# Substitutions in a minibinder against a rhodanese-like domain

The binder covers a surface formed by helices, a short stretch of strand and several loops on a rhodanese-like domain-containing protein from Roseobacteraceae. Leucine, valine, proline and aromatic side chains lie there among polar groups. All structures and binding effects described here, however plausible, are computed and not measured.

Target sequence: MLEFLEIFVGDGQGLLVDARMPDVYAAATLPGAVNLPAQTLRADNPYRDDLLTALGVRNGDHAGAFDLMFFGAGADDQDAPNALRSLLETGYPATKLKYYRGGMDNWRALGLTVAGKL

Starting binder, 77 residues: QSFFEKMAKYLEKKKKSPSIYKAKGSARKFLLFKFAIALKGIKREGIISKEEMRKFLRENFGLSEEFIEIFEYVLNQ

Folding the sequences together gives this model.
Amino acid sequence: MLEFLEIFVGDGQGLLVDARMPDVYAAATLPGAVNLPAQTLRADNPYRDDLLTALGVRNGDHAGAFDLMFFGAGADDQDAPNALRSLLETGYPATKLKYYRGGMDNWRALGLTVAGKL
Amino acid sequence: QSFFEKMAKYLEKKKKSPSIYKAKGSARKFLLFKFAIALKGIKREGIISKEEMRKFLRENFGLSEEFIEIFEYVLNQ
């Protein structure tokens, strides 16, 4: 898991994405993770298309868009599933979407280092 | 361009190691794009009040307090 995450983030078109709210993200997150709260990907955000552009989507073309691995607080948390659902609704390719279901809960249970405390 | 130069100056002055300095490859690219788009949004909306800007950045772009403080510093220069 850890080595995969380092390769996924470091060398590729991959982003490890914390789907939780910014305060929770800032306090503790997976090393190398960016924050894209699930709520900002909802259809009612007038800036959602701008966020898609930041993810590499160009005029509905996803060829250059990042591979994304979403996670949240844990297996029962809905932030990551909601973010993934929202992206699928925009036409984001399912082949570019991954889900780390264990999230922060599983990461901490394994004794792994967290980033944060801003 | 000017924004990112001022951002670098602020971060150096505060001696912070924000996630953007630790970011590599895709994460760095995403963060820089997100900042650029958020800045364009502020200008487009004509946001000048500190309270309005903080709410806008938090709600529409999901920016944490660390990043909001960068915008506050840079835009007051």

In the starting model, binder helix 2 places Phe30 against the target's Leu15, Val34, Leu36, Ala54 and Leu55. Further along, the binder's Glu45, with Phe56, Asn60 and Phe61 of helix 3, gathers around target Tyr47. Each round makes two substitutions in the current lead, initially this design, and is judged against that lead.

## The nonpolar face of helices 2 and 3

Round 1 changes phenylalanine 30 to leucine and phenylalanine 56 to tryptophan, which is predicted to destabilize the complex greatly. The variant cannot be placed reliably, so its contacts are unknown. Leucine may underfill the target patch around Leu15 and Leu36, or tryptophan may be too bulky beside target Tyr47.

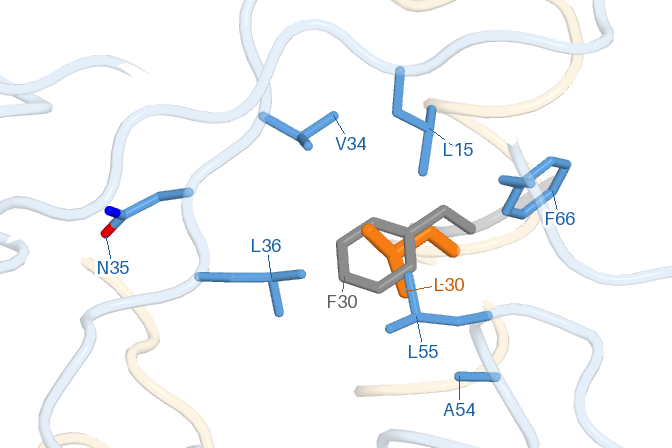
Phenylalanine 30 to leucine near target Leu15, Val34, Leu36 and Leu55, with the old side chain gray, the new one orange and target residues blue. Here and below, any dashes link polar atoms that lie close in one sampled model; a bond that most other predictions lack is treated as absent in the text.

In round 2, leucine 31 to isoleucine and phenylalanine 56 to tyrosine are disfavored by the calculation. Binder Ile31 gains contact with target Val34, and Tyr56 still rests against target Tyr47, so the contacts do not explain the loss. A β-branched residue in a helix, or a hydroxyl lacking a partner, could be responsible.

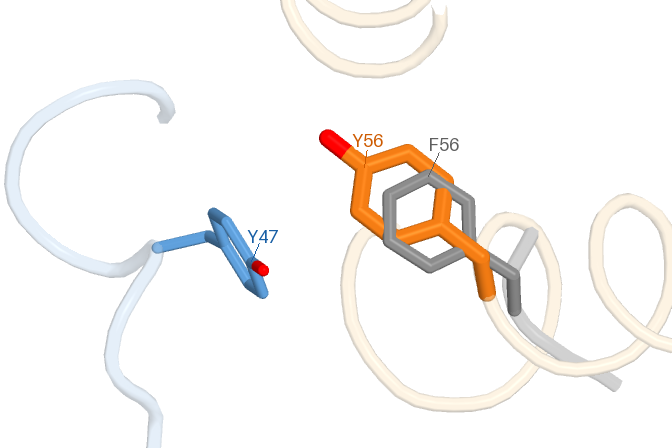
Phenylalanine 56 to tyrosine beside target Tyr47.

Round 3 introduces phenylalanine 33 to tryptophan and glutamate 66 to serine, and predicted affinity is essentially unchanged. The larger ring keeps target Ala54 and reaches Gly56 and Phe66. Binder Ser66 forms a hydrogen bond to the backbone of target Leu118, and Ser26 adds others to target Gln13 and Gly14. These extra contacts bring no net benefit, and the pair is not retained.

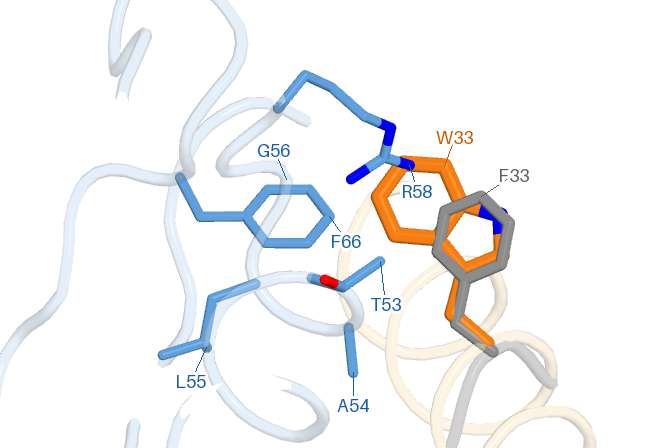
Phenylalanine 33 to tryptophan near target Ala54, Gly56 and Phe66.

## The helix ends and the central patch

Glutamate 45 to aspartate and leucine 63 to isoleucine, in round 4, are predicted to be severely damaging. No dependable binding mode emerges. In the lead, Glu45 lies against target Tyr47 and hydrogen bonds to it, which the shorter aspartate may be unable to do. Leu63 only grazes target Pro22, though it could matter for the shape of its loop.

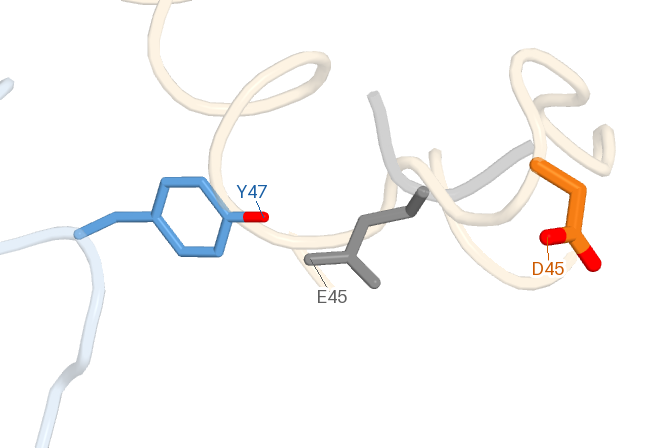
Glutamate 45 to aspartate, overlaid on the lead's pose beside target Tyr47.

Round 5 combines glutamate 45 to methionine with glycine 62 to valine. Predicted affinity decreases sharply, and the binder's position becomes uncertain. Methionine cannot reproduce the carboxylate's hydrogen bond to target Tyr47. Gly62 sits in a loop just off the target's Pro22, Asn35, Pro37 and Thr40, where valine could crowd the surface or strain the backbone.

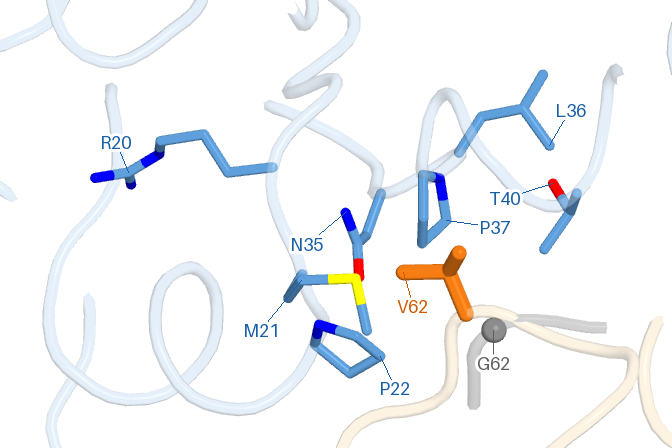
Glycine 62 to valine, overlaid on the lead's pose near target Pro22, Asn35, Pro37 and Thr40.

With serine 26 to glycine and glycine 62 to alanine, round 6 is strongly disfavored by the calculation. Position 26 loses its hydrogen bond to the backbone of target Gly12 and most of its contact with Leu15 and Phe66. Ala62 does meet target Pro22 and Pro37, but binder Lys34 no longer rests on target Leu51. The missing hydroxyl and a slight displacement by the new methyl group are both plausible causes.

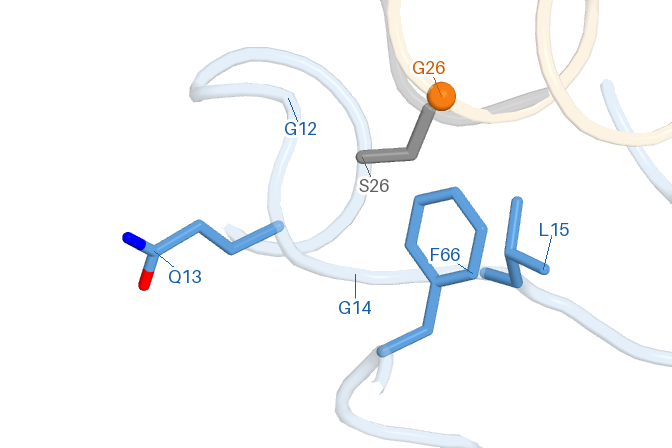
Serine 26 to glycine near target Gly12, Leu15 and Phe66.

Round 7 brings phenylalanine 30 to tyrosine and phenylalanine 56 to leucine, with a large decrease in predicted affinity. The complex is not modelled with confidence. Tyrosine would carry a hydroxyl into the target's nonpolar patch, where burial is likely to be costly, while leucine would remove an aromatic partner of target Tyr47.

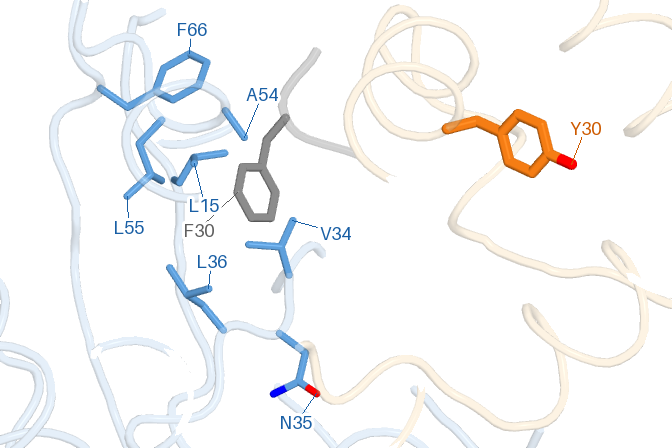
Phenylalanine 30 to tyrosine, overlaid on the lead's pose among target Leu15, Val34, Leu36 and Leu55.

## Helices 2 and 3 and the adjoining loop

In round 8, isoleucine 37 to phenylalanine and serine 64 to asparagine are predicted to stabilize the complex. Ile37 contacted only target Asp50, whereas the ring also covers Thr53, a turn further along the target helix. Asn64 remains at the fringe near target Pro22 and Ala26, and binder Arg58 now contacts Pro22. Broader coverage of the helix may explain the gain, although neither substitution is tested alone. This variant becomes the current lead.

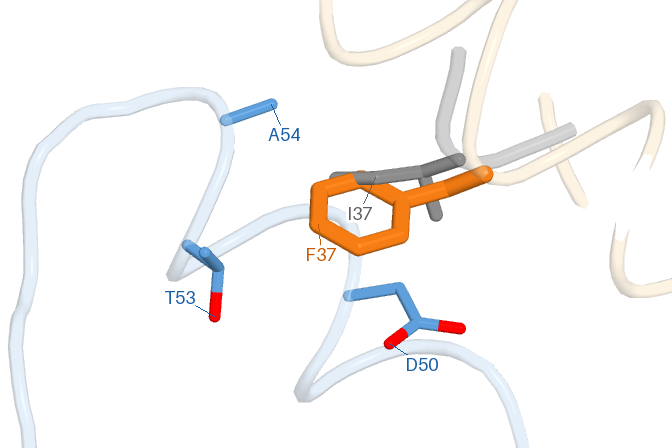
Isoleucine 37 to phenylalanine beside target Asp50, Thr53 and Ala54.

Round 9 takes phenylalanine 30 to isoleucine and phenylalanine 61 to valine, and is predicted to be highly damaging. No trustworthy pose is obtained. Both substitutions put smaller, β-branched side chains into helices, which could leave gaps over the target's central patch and at Tyr47 and Leu51, where Phe61 lies.

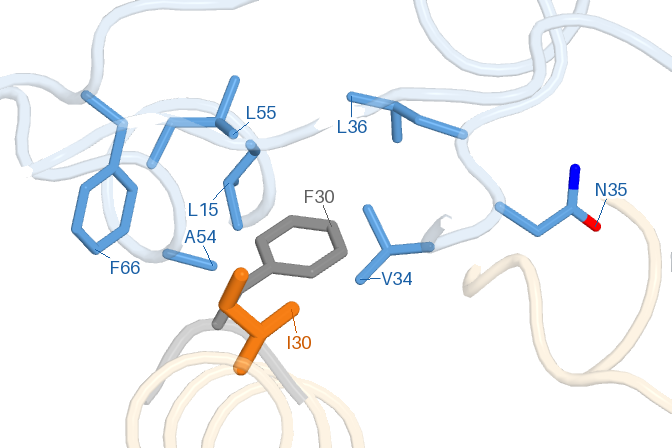
Phenylalanine 30 to isoleucine, overlaid on the lead's pose among target Leu15, Val34, Leu36 and Leu55.

Alanine 27 to serine and lysine 34 to tyrosine follow in round 10 and are predicted to destabilize the complex substantially. Where the variant sits is unclear. In the lead, Lys34 lies against target Leu51 and hydrogen bonds to the backbone of Asn35, a dual role that a rigid ring may not manage. Ser27 would add polarity close to target Leu15 and Val34.

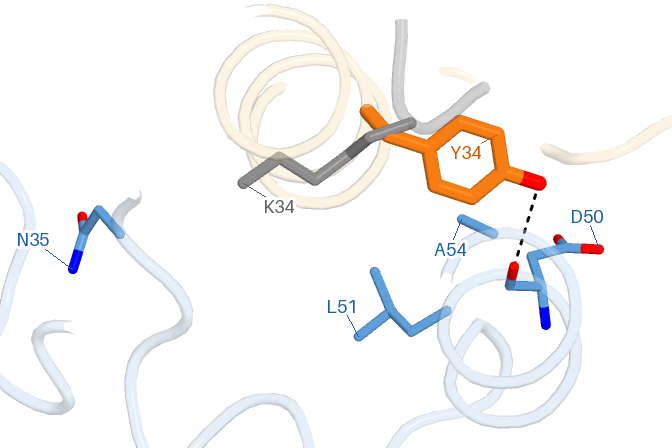
Lysine 34 to tyrosine near target Asn35, Asp50 and Leu51.

Round 11 pairs glutamate 59 to aspartate with asparagine 64 to aspartate, and the calculation disfavors it heavily. The binding mode is unresolved. Glu59 only brushes target Gln39 and Thr40, and Asn64 is similarly peripheral, so lost contacts explain little. Aspartate might weaken helix 3 at position 59, or be repelled by target Asp23 at position 64.

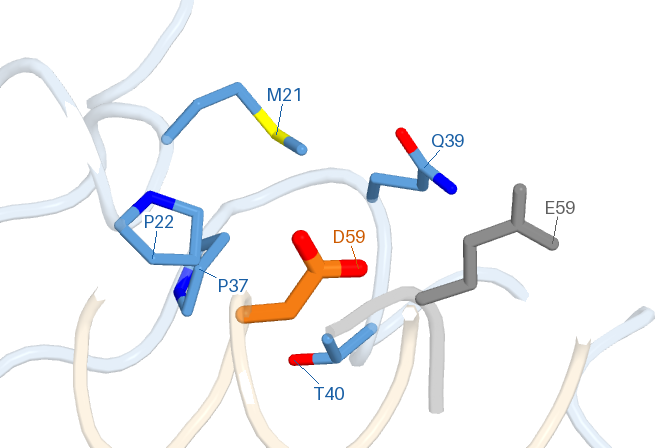
Glutamate 59 to aspartate, overlaid on the lead's pose near target Gln39 and Thr40.

Round 12 makes the substitutions phenylalanine 30 to lysine and phenylalanine 56 to tyrosine. Predicted affinity decreases steeply, again without a reliable pose. Lysine would bring a charge among the target's leucines and Val34. Tyr56 kept its contact with target Tyr47 in round 2, which makes lysine the likelier cause, though the lead and partner substitution differ.

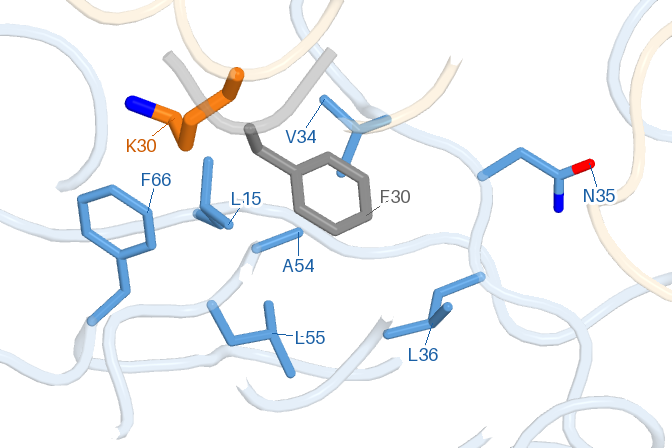
Phenylalanine 30 to lysine, overlaid on the lead's pose among target Leu15, Val34, Leu36 and Leu55.

## Around target Tyr47

In round 13, glycine 41 to aspartate and glutamate 59 to threonine are predicted to be very damaging. The calculation finds no convincing arrangement of the two chains. Gly41 lies just short of target Tyr47, and an acid there could be repelled by target Asp50. Threonine, like the aspartate tried earlier at position 59, is a poorer helix former than glutamate.

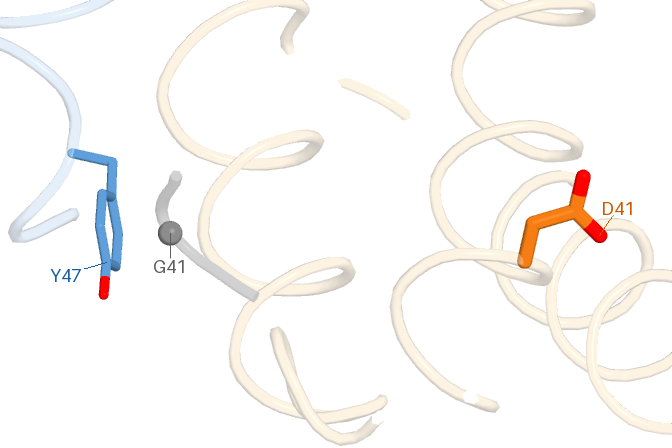
Glycine 41 to aspartate, overlaid on the lead's pose beside target Tyr47.

Arginine 44 to leucine and phenylalanine 61 to methionine, in round 14, are predicted to destabilize the complex markedly. Arg44, which formed a salt bridge with target Asp50 at the start, only skims Tyr47 in the current lead, and leucine makes no consistent contact. Met61 loses target Tyr47 and scarcely reaches Leu51, while binder Arg58 leaves target Pro22. The pattern suggests that a flexible chain cannot replace the ring at position 61.

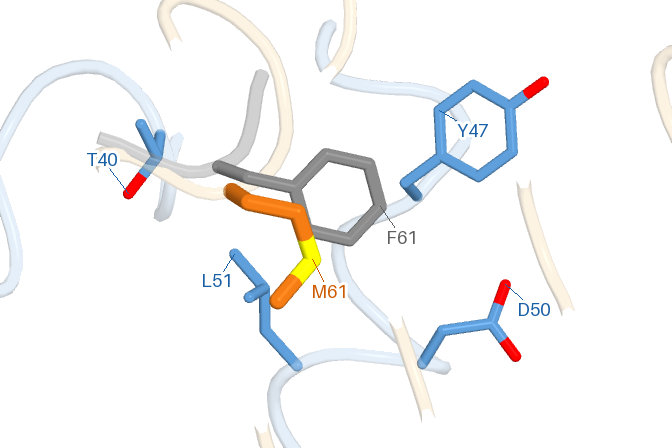
Phenylalanine 61 to methionine near target Tyr47 and Leu51.

Round 15 changes lysine 34 to methionine and asparagine 60 to isoleucine, and predicted affinity decreases greatly. The modelled placement is unreliable. Methionine preserves much of the lysine's length but lacks an amine to bond with the backbone of target Asn35. Asn60 lies against target Asn45 and Tyr47, with a backbone hydrogen bond to Asn45 that a branched side chain might disturb.

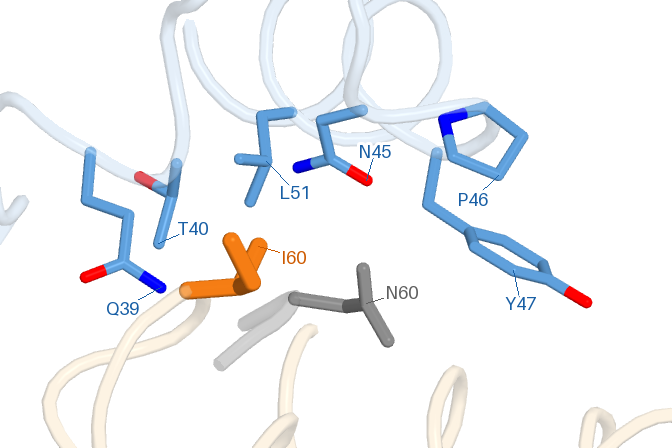
Asparagine 60 to isoleucine, overlaid on the lead's pose near target Asn45, Pro46 and Tyr47.

## The flanks of the interface

Round 16 introduces phenylalanine 33 to asparagine and arginine 58 to tyrosine, a pair predicted to be advantageous. Asn33 keeps the contact with target Ala54 despite its smaller size. Position 58 gives up a salt bridge to target Asp23, but the tyrosine covers Met21 as well as Pro22, and aromatic rings generally sit well against methionine and proline. Binder Asn64 now hydrogen bonds to Asp23, perhaps compensating, and Leu31 reaches target Val34. Both substitutions pass into the current lead, with their individual contributions unknown.

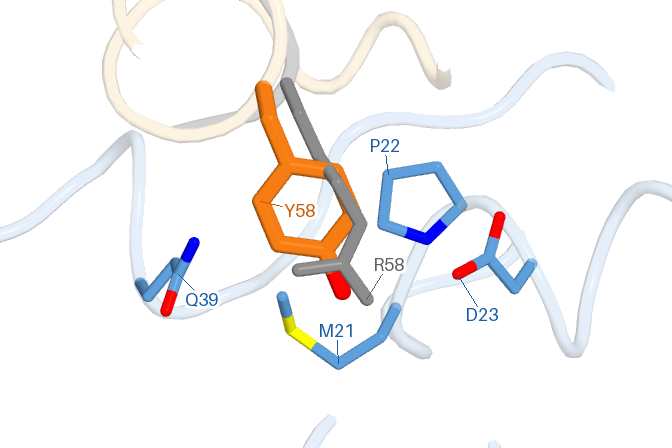
Arginine 58 to tyrosine beside target Met21, Pro22 and Asp23.

In round 17, lysine 22 to glycine and phenylalanine 56 to leucine are strongly disfavored by the calculation. The variant has no well-defined pose. Lys22 is a loop residue without persistent target contact, so suspicion falls on the loss of the ring beside target Tyr47, as in round 7. A loop loosened by glycine cannot be excluded.

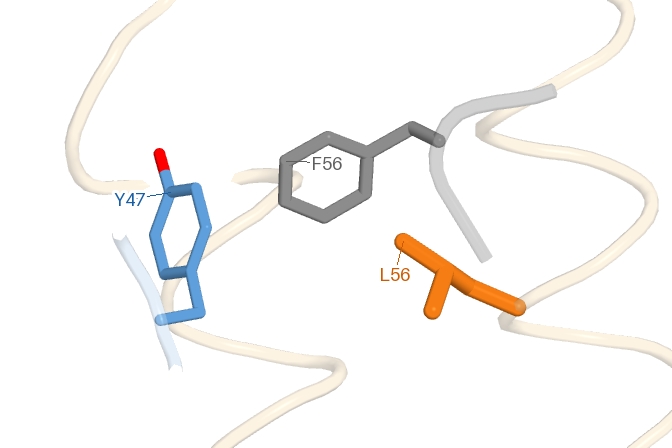
Phenylalanine 56 to leucine, overlaid on the lead's pose beside target Tyr47.

Round 18 combines leucine 31 to methionine with glycine 41 to tyrosine, and predicted affinity decreases. Met31 keeps target Val34, and Tyr41 contacts target Tyr47 and hydrogen bonds to Asp50. However, the hydrogen bonds from binder Glu45 to Tyr47 and from Asn64 to Asp23 disappear. The new ring may disrupt more than it adds.

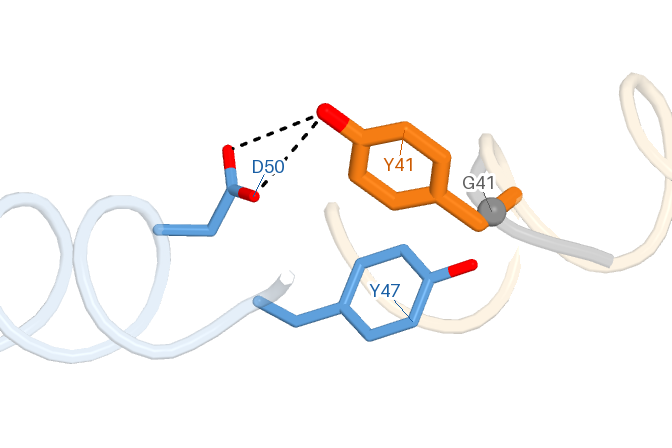
Glycine 41 to tyrosine near target Tyr47 and Asp50.

## The whole interface

The best design overall is the round 16 lead, carrying Asn33, Phe37, Tyr58 and Asn64. Its interface is modelled with confidence, and its predicted affinity is far higher than that of the start.

Final binder: QSFFEKMAKYLEKKKKSPSIYKAKGSARKFLLNKFAFALKGIKREGIISKEEMRKFLYENFGLNEEFIEIFEYVLNQ

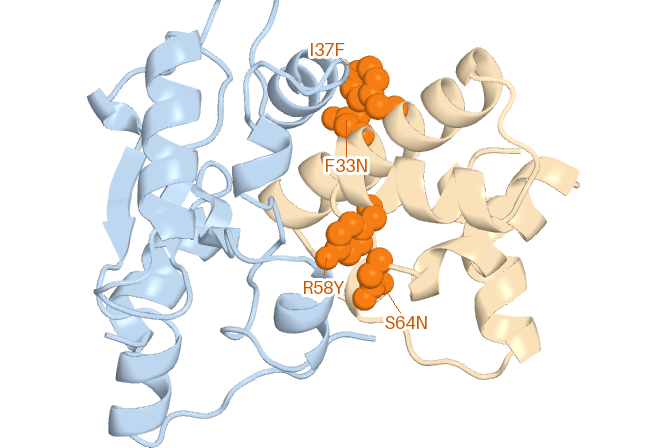
The final complex, with the target pale blue, the binder pale orange and side chains that differ from the start as orange spheres.

Because substitutions come in pairs, preferences at single positions are inferences. The predictions favor phenylalanine at binder position 30, over the target's Leu15, Val34, Leu36, Ala54 and Leu55, and at positions 56 and 61, against target Tyr47. Every variant that replaces one of these rings is disfavored.

Around that core, the predictions favor polar groups with the reach to form specific hydrogen bonds: binder Ser26 to the backbone of target Gly12 and Gln13, Lys34 to the backbone of Asn35, and Glu45 to Tyr47. Binder Asn60 adds a backbone bond to target Asn45. On the flanks, they favor aromatic rings at position 37, over target Asp50 and Thr53, and at 58, over Met21 and Pro22, with neutral Asn64 beside target Asp23. Position 33 appears to accept large or small side chains.

The calculations argue against aliphatic or polar replacements in the aromatic core, added side chains at binder Gly41 and Gly62, new acids near the target's aspartates, and poor helix formers at position 59. Extra contacts alone do not ensure higher predicted affinity, particularly when existing hydrogen bonds are lost.